Minibinder design against a Colwellia GAF domain-containing protein

The binder covers a largely nonpolar surface on a GAF domain-containing protein from unclassified Colwellia, where several strands lie beside a long helical stretch that also carries charged and polar side chains. The binder has 65 residues and meets this surface with two helices. All structures and binding effects here, however plausible, are computed rather than measured.

Target sequence: MSIKSTVPKCDRVGIWLFHSDYSAMFSLMCVDEFGKRSTSAHLIESDYKNYFSHIVENDFLVACDARNDEVAKCFNHGYFDVHNIHSLLDVTFNKDFVPLGIICCERTGNKTKWQPQDIKTIKNIAVKASLFIGHNISDMYASKPQ

Starting binder: MKKKREELFMKYLKKFFSEVLILIIDFFNKPHEDKEEYIEELNKKIDNLPEELKEEYEEELKKID

Here is the predicted structure of the unmutated complex.
């Protein structure tokens, strides 16, 4: 029998932006498991403290079993159950070590196994997003002390 | 001034990520043995996005003076 390994699958991808005070993040865009786009969700820090604390202080979260992950499980009732999410791969994009947002990759229905290549690819995309942001918004962030 | 710049920033972030999301979804749905070729193609497509978007953004930013 030829070996046909299960390809790691991600069927929801979203971009979230932090509020400037990190009291929340909002969905800039999301493509859900049905191909439908959405931008209306907000997630409040006080509801998801373990996640916000982790992701702001670290660059990423790899949660193949997200519902049992110590950092991600706070999402179980308010987010994962609503969207039938079982795996999470989140990577921040930044400017000068200030987190601006998250590339959020999710698997619904079943868990997936994030491979090292998957993680590296999403991290590289986050770097490219950070470069795009740095070149296009430098005046906004550079003039903050003014 | 700040609100106009924030709106412009959000507009161009949306344009950038609108292209990128589909590429990410396609990447994860590719068979394991085909992913390296797709990574190279994906990186090329993303690297090419900023020049057109950057030029348009900078022109619009000048209008905000």

The binder's first helix lies across target strand residues such as V13, I15 and M29 and reaches the target's helical stretch. Its second helix follows that stretch from target Q117 to N136. Each trial changes the running best, initially the starting binder, and changes carry forward only where stated.

1. F28G removes a first-helix ring that rests against target C10, C105, W114, D118 and I122. The variant is predicted to bind more weakly than the running best. Glycine only grazes target P8 and K9, so the likely cost is an emptied pocket, perhaps along with a less stable helix.

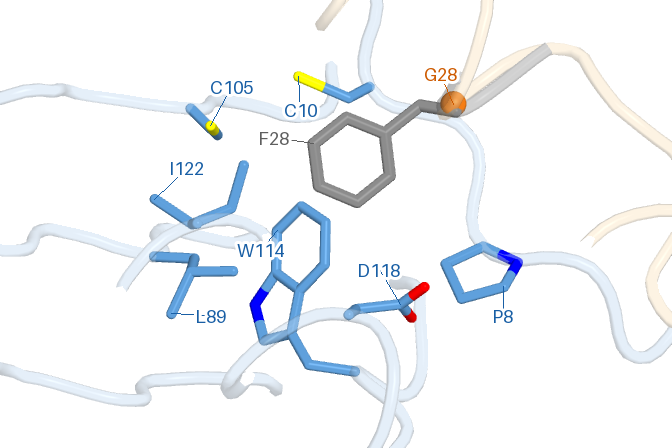
F28G beside target C10, C105, W114, D118 and I122, with the old side chain in gray, the new one in orange and target residues in blue. Throughout, dashed lines are the polar contacts of just the one model drawn; the text follows the consensus of the predictions, so the two can differ.

2. I24W and K54N change one residue in each helix. Binder I24 touches target V13, I122 and I125, while binder K54 just brushes target H135. Calculations indicate that the pair disfavors complex formation. W24 adds target C105, and N54 meets target F132 and H135 and hydrogen bonds to N136. However, binder F28 loses target I122 and binder L42 loses target I125, suggesting that the bulky tryptophan crowds its neighbors, although neither change is tested alone.

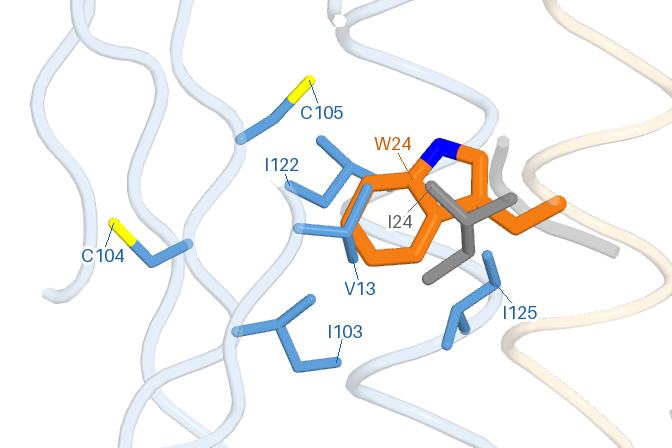
I24W with target V13, C105, I122 and I125.

3. R5L, L13K, F16L and I24V all fall in the first helix. Binder R5 has no stable partner, L13 touches target F132 and I133, F16 touches target A129 and F132, and I24 touches target V13, I122 and I125. Should these changes be made, recognition of the target is predicted to deteriorate sharply. The binder shifts: L5 remains free, K13 meets target L28, L16 keeps only target F132, and V24 loses target I125. Smaller side chains and a new charge on a nonpolar face probably weaken the packing, but their shares cannot be separated.

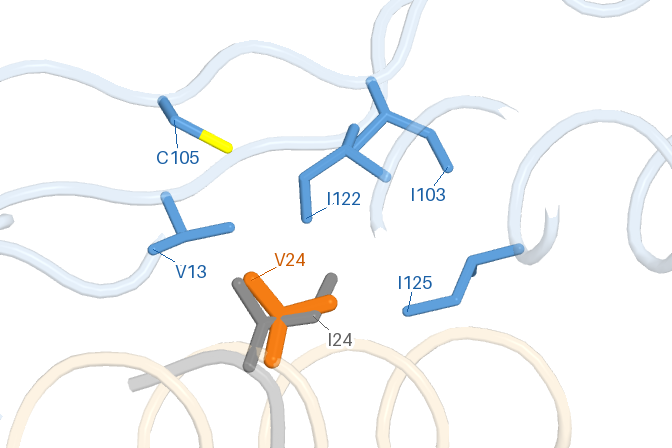
I24V with target V13, I122 and I125.

4. F17H replaces a first-helix ring seated among target I15, L28, M29, F93 and A129. With histidine in place, the binder is expected to bind far worse. The variant cannot be placed reliably on the target, so its contacts are unknown. A polar ring plausibly suits this greasy patch poorly, since burial would leave its nitrogens short of hydrogen bonds.

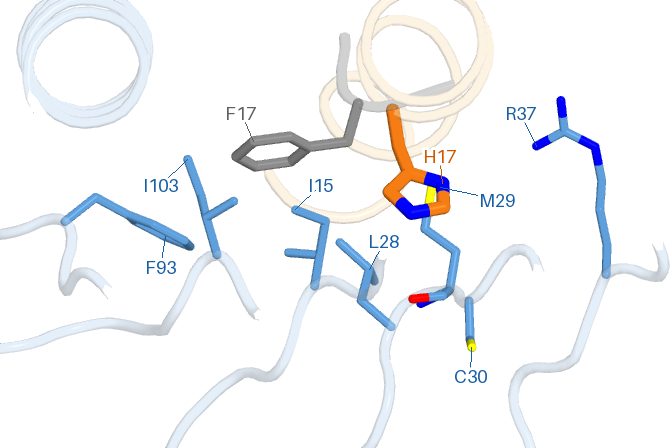
F17H laid onto the earlier design's pose, with target I15, L28, M29 and F93.

5. N43W and I46R sit a turn apart in the second helix, where N43 touches target K128 and I46 touches target I125 and K128. Binding is expected to decrease relative to the running best. W43 reaches both target residues, but R46 retains only a glancing contact with K128. Trading nonpolar packing for a positive charge near a lysine may be the cost, and could mask any benefit from the tryptophan.

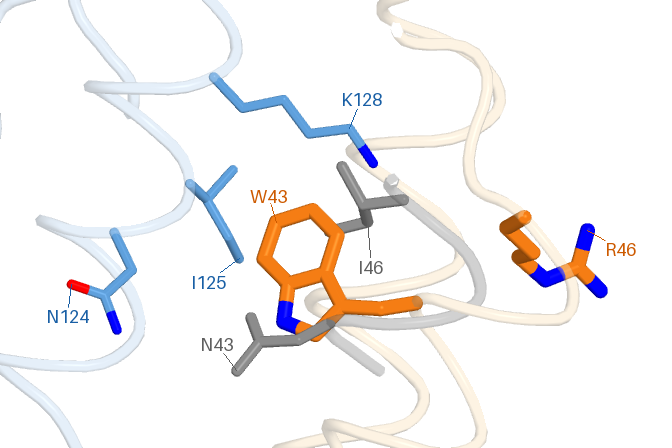
N43W and I46R with target N124, I125 and K128.

6. F17D and H32I alter the first helix and the loop after it. Binder F17 lies against target I15, L28, M29, F93 and A129, while H32 skims target S5. The variant is expected to show much weaker binding than the running best. No dependable bound arrangement emerges. The loop change may contribute, but a carboxylate in the nonpolar patch is the likelier cause, in keeping with F17H.

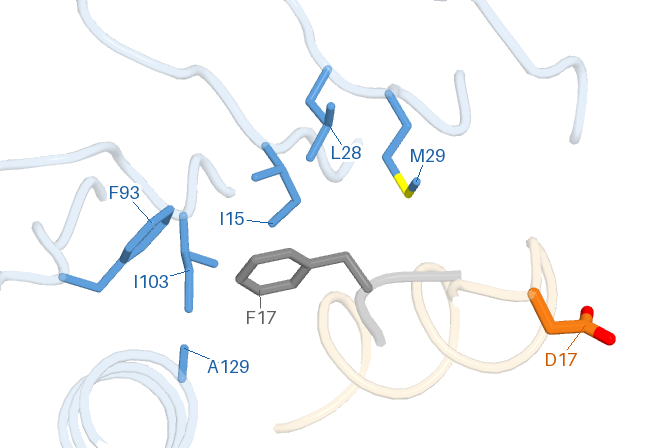
F17D laid onto the earlier design's pose, with target I15, M29, F93 and A129.

7. I46W and L53M change second-helix residues that touch target I125 and K128, and target F132, respectively. Calculations indicate that together they disfavor complex formation. Both new side chains keep those partners, so the direct contacts do not explain the result. Binder L13, I25 and N43 each lose a contact, which may reflect a poorer fit around the large tryptophan.

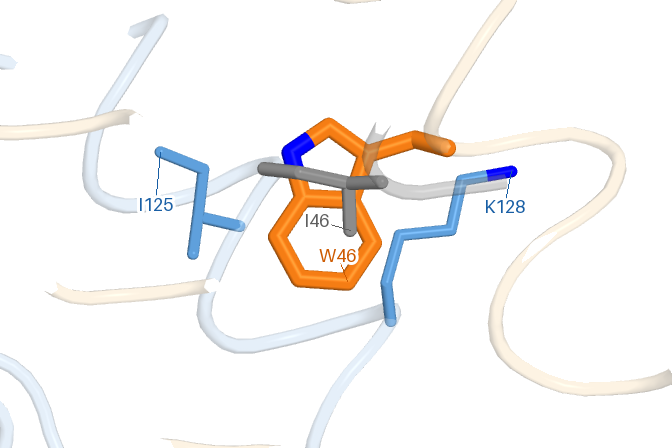
I46W with target I125 and K128.

8. I25L and P31K lie in the first helix and the loop. Binder I25 touches target V13 and V31, and P31 has no lasting contact. Should both changes be made, recognition is predicted to improve, and this variant becomes the running best. L25 keeps both partners and adds target D11, D32 and E33, while K31 stays free. Leucine's different branching and greater helix preference may account for the gain, though removing the proline could also matter.

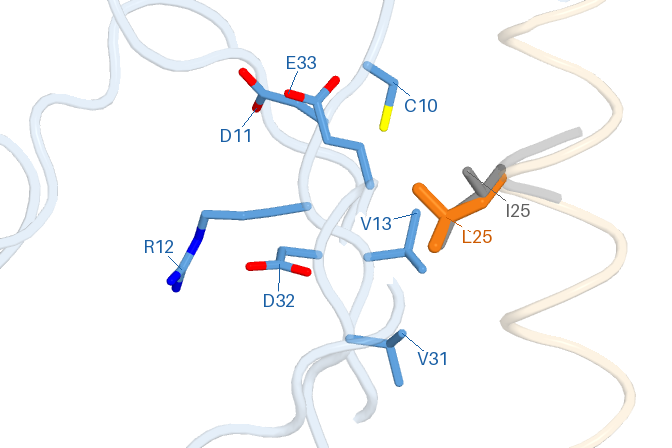
I25L with target D11, V13, V31, D32 and E33.

9. I46N puts an amide where the second-helix isoleucine meets target I125 and K128. With this change in place, predicted binding is far worse. N46 still touches both, but binder N43 and D47 no longer pack against target K128. Taken with the arginine and tryptophan variants, this suggests that the site prefers a medium-sized nonpolar side chain.

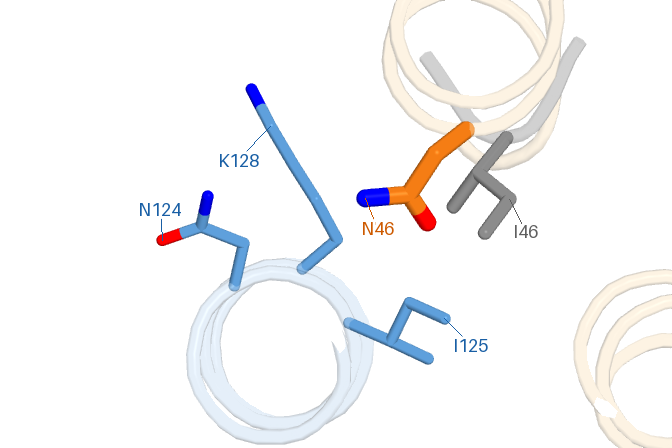
I46N with target N124, I125 and K128.

10. F28N and L42F affect both helices. Binder F28 now sits among target K9, C10, C105, W114, D118 and I122, and L42 touches target I125. Binding is expected to fall steeply relative to the running best. N28 only skims target residues 7 to 10, while F42 adds target T121 and binder F27 loses target D118 and T121. As with F28G, the vacated pocket is a likely cause, possibly compounded by crowding from F42.

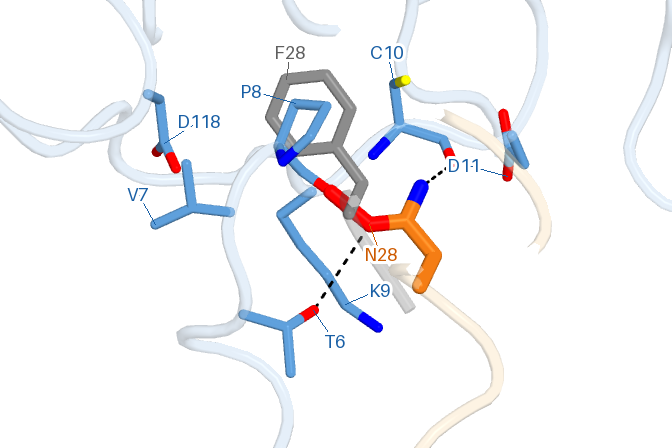
F28N with target V7, P8, K9 and C10.

11. K31T changes a loop residue with no regular partner on the target. The variant is predicted to bind on par with the running best and is not kept. Threonine makes no lasting contact either, which suggests that the lysine itself is not the source of the gain in trial 8.

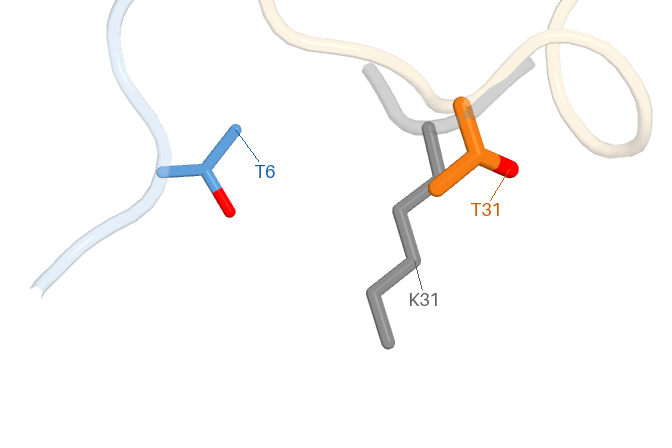
K31T with target T6.

12. K35R replaces a second-helix lysine that forms a salt bridge with target D118 and lies near the like charge of target K9. Calculations indicate that the change is about neutral toward complex formation, so lysine stays. Arginine keeps the bridge and adds packing against target K9, probably leaving the balance of attraction and repulsion much as before.

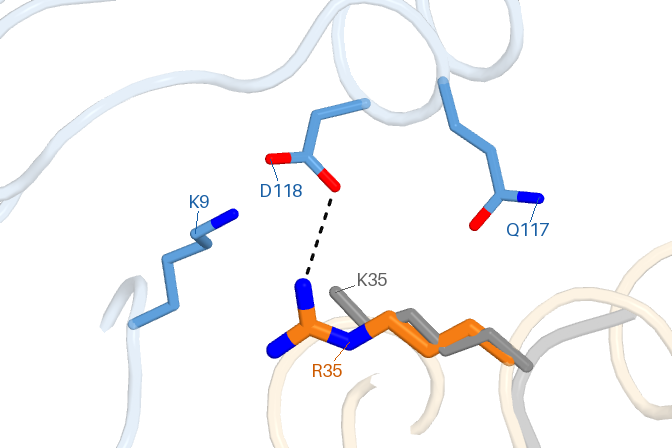
K35R with target K9, Q117 and D118.

13. F17V and Y57L remove a ring from each helix. Binder F17 touches target I15, M29, F93 and A129, and Y57 touches target M140. Should both changes be made, recognition is predicted to continue essentially unaltered, and neither is kept. V17 contacts target I15, L28 and M29, while L57 grazes target N136. Set beside histidine and aspartate, valine suggests that nonpolar character matters more than a ring at position 17, although Y57L could be offsetting a loss.

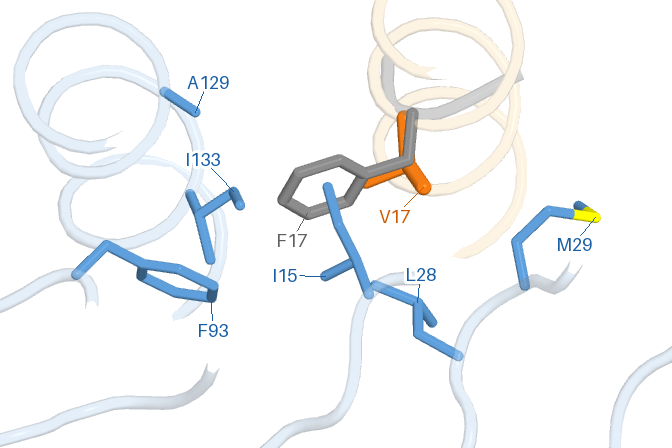
F17V with target I15, L28, M29, F93 and A129.

14. N43F replaces a second-helix amide that touches only target K128. With phenylalanine in place, the binder is expected to bind better, and it becomes the running best. F43 spreads across target T121, N124, I125 and K128, probably burying more of that helix face. The earlier N43W is compatible with this reading, since its effect cannot be separated from that of I46R.

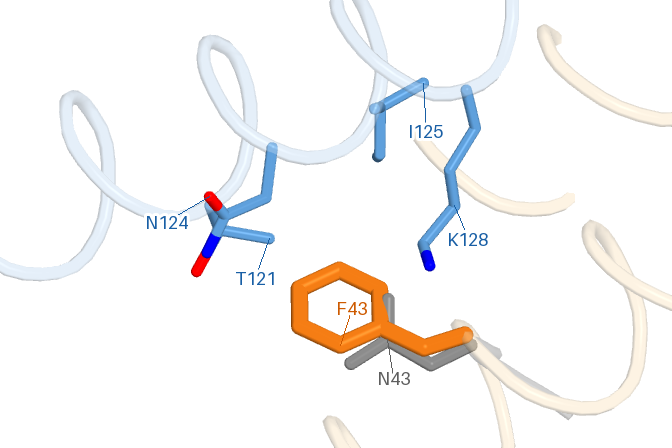
N43F with target T121, N124, I125 and K128.

15. Y12E and K35L alter the first and second helices. In the running best, binder Y12 rests on target F132 and N136, and K35 lightly contacts target Q117. Binding is expected to decrease greatly. E12 scarcely reaches target F132, L35 settles against target Q117, and binder N29 and E36 lose hydrogen bonds to the target. Lost aromatic packing may contribute, as may a more negative binder facing target D118 and D139, but neither change is isolated.

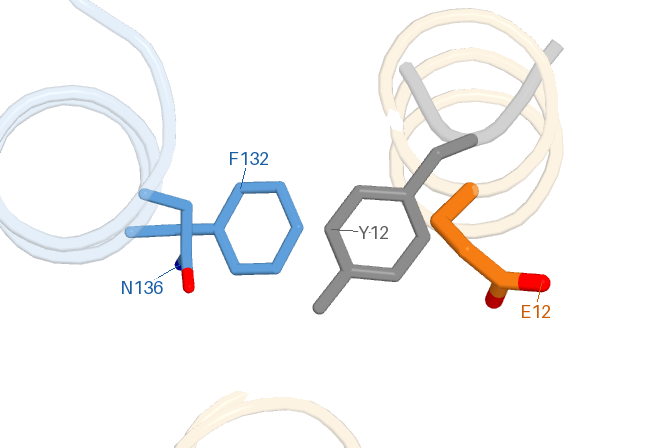
Y12E with target F132 and N136.

16. F16Y in the first helix accompanies P50A, K54S and Y57F in the second. Binder F16 touches target A129 and F132, P50 touches target F132, K54 has no steady partner, and Y57 brushes target D139. The variant is predicted to bind more strongly than the running best, and all four changes are kept. Y16 and A50 retain the old packing, and Y16 adds a hydrogen bond to the backbone of target A129. S54 hydrogen bonds to target N136, and F57 lies against target N136 and M140. The new bonds, added packing and removal of a helical proline could each help, so the credit belongs to the set.

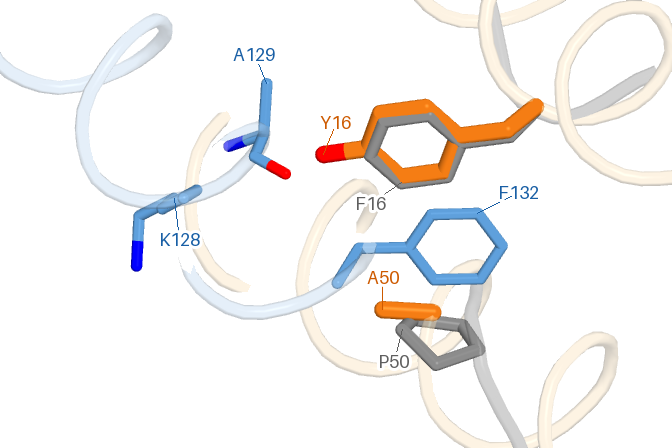
F16Y and P50A with target K128, A129 and F132.

The best design overall comes from trial 16 and carries F16Y, I25L, P31K, N43F, P50A, K54S and Y57F. It is predicted to bind far better than the starting binder, with a confidently modelled interface.

Final binder: MKKKREELFMKYLKKYFSEVLILILDFFNKKHEDKEEYIEELFKKIDNLAEELSEEFEEELKKID

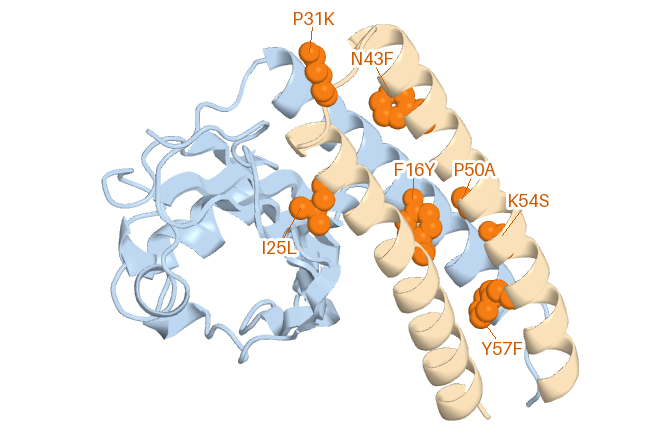
The final complex, with the target in pale blue, the binder in pale orange and side chains that differ from the start as orange spheres.

The predictions favor a continuous nonpolar face on the binder's first helix, with F17, L21, I24 and L25 over the target's strands and the ring of F28 in the pocket by target C105, W114 and I122. Position 17 appears to tolerate valine, while isoleucine remains the best supported choice at 24. Binder F9, L13 and an aromatic residue at 16 cover the target's helical stretch from A129 to M140.

On the second helix, the predictions favor phenylalanine at 43 and isoleucine at 46, next to the salt bridge between binder D47 and target K128. Binder A50, S54 and F57 are favored as a group with Y16, combining packing with hydrogen bonds to target A129 and N136. The predictions argue against polar or charged residues at binder positions 17 and 46, and against small ones at 28. Less certainly, because these changes come only in combinations, they also disfavor tryptophan at 24 or 46, glutamate at 12 and lysine at 13.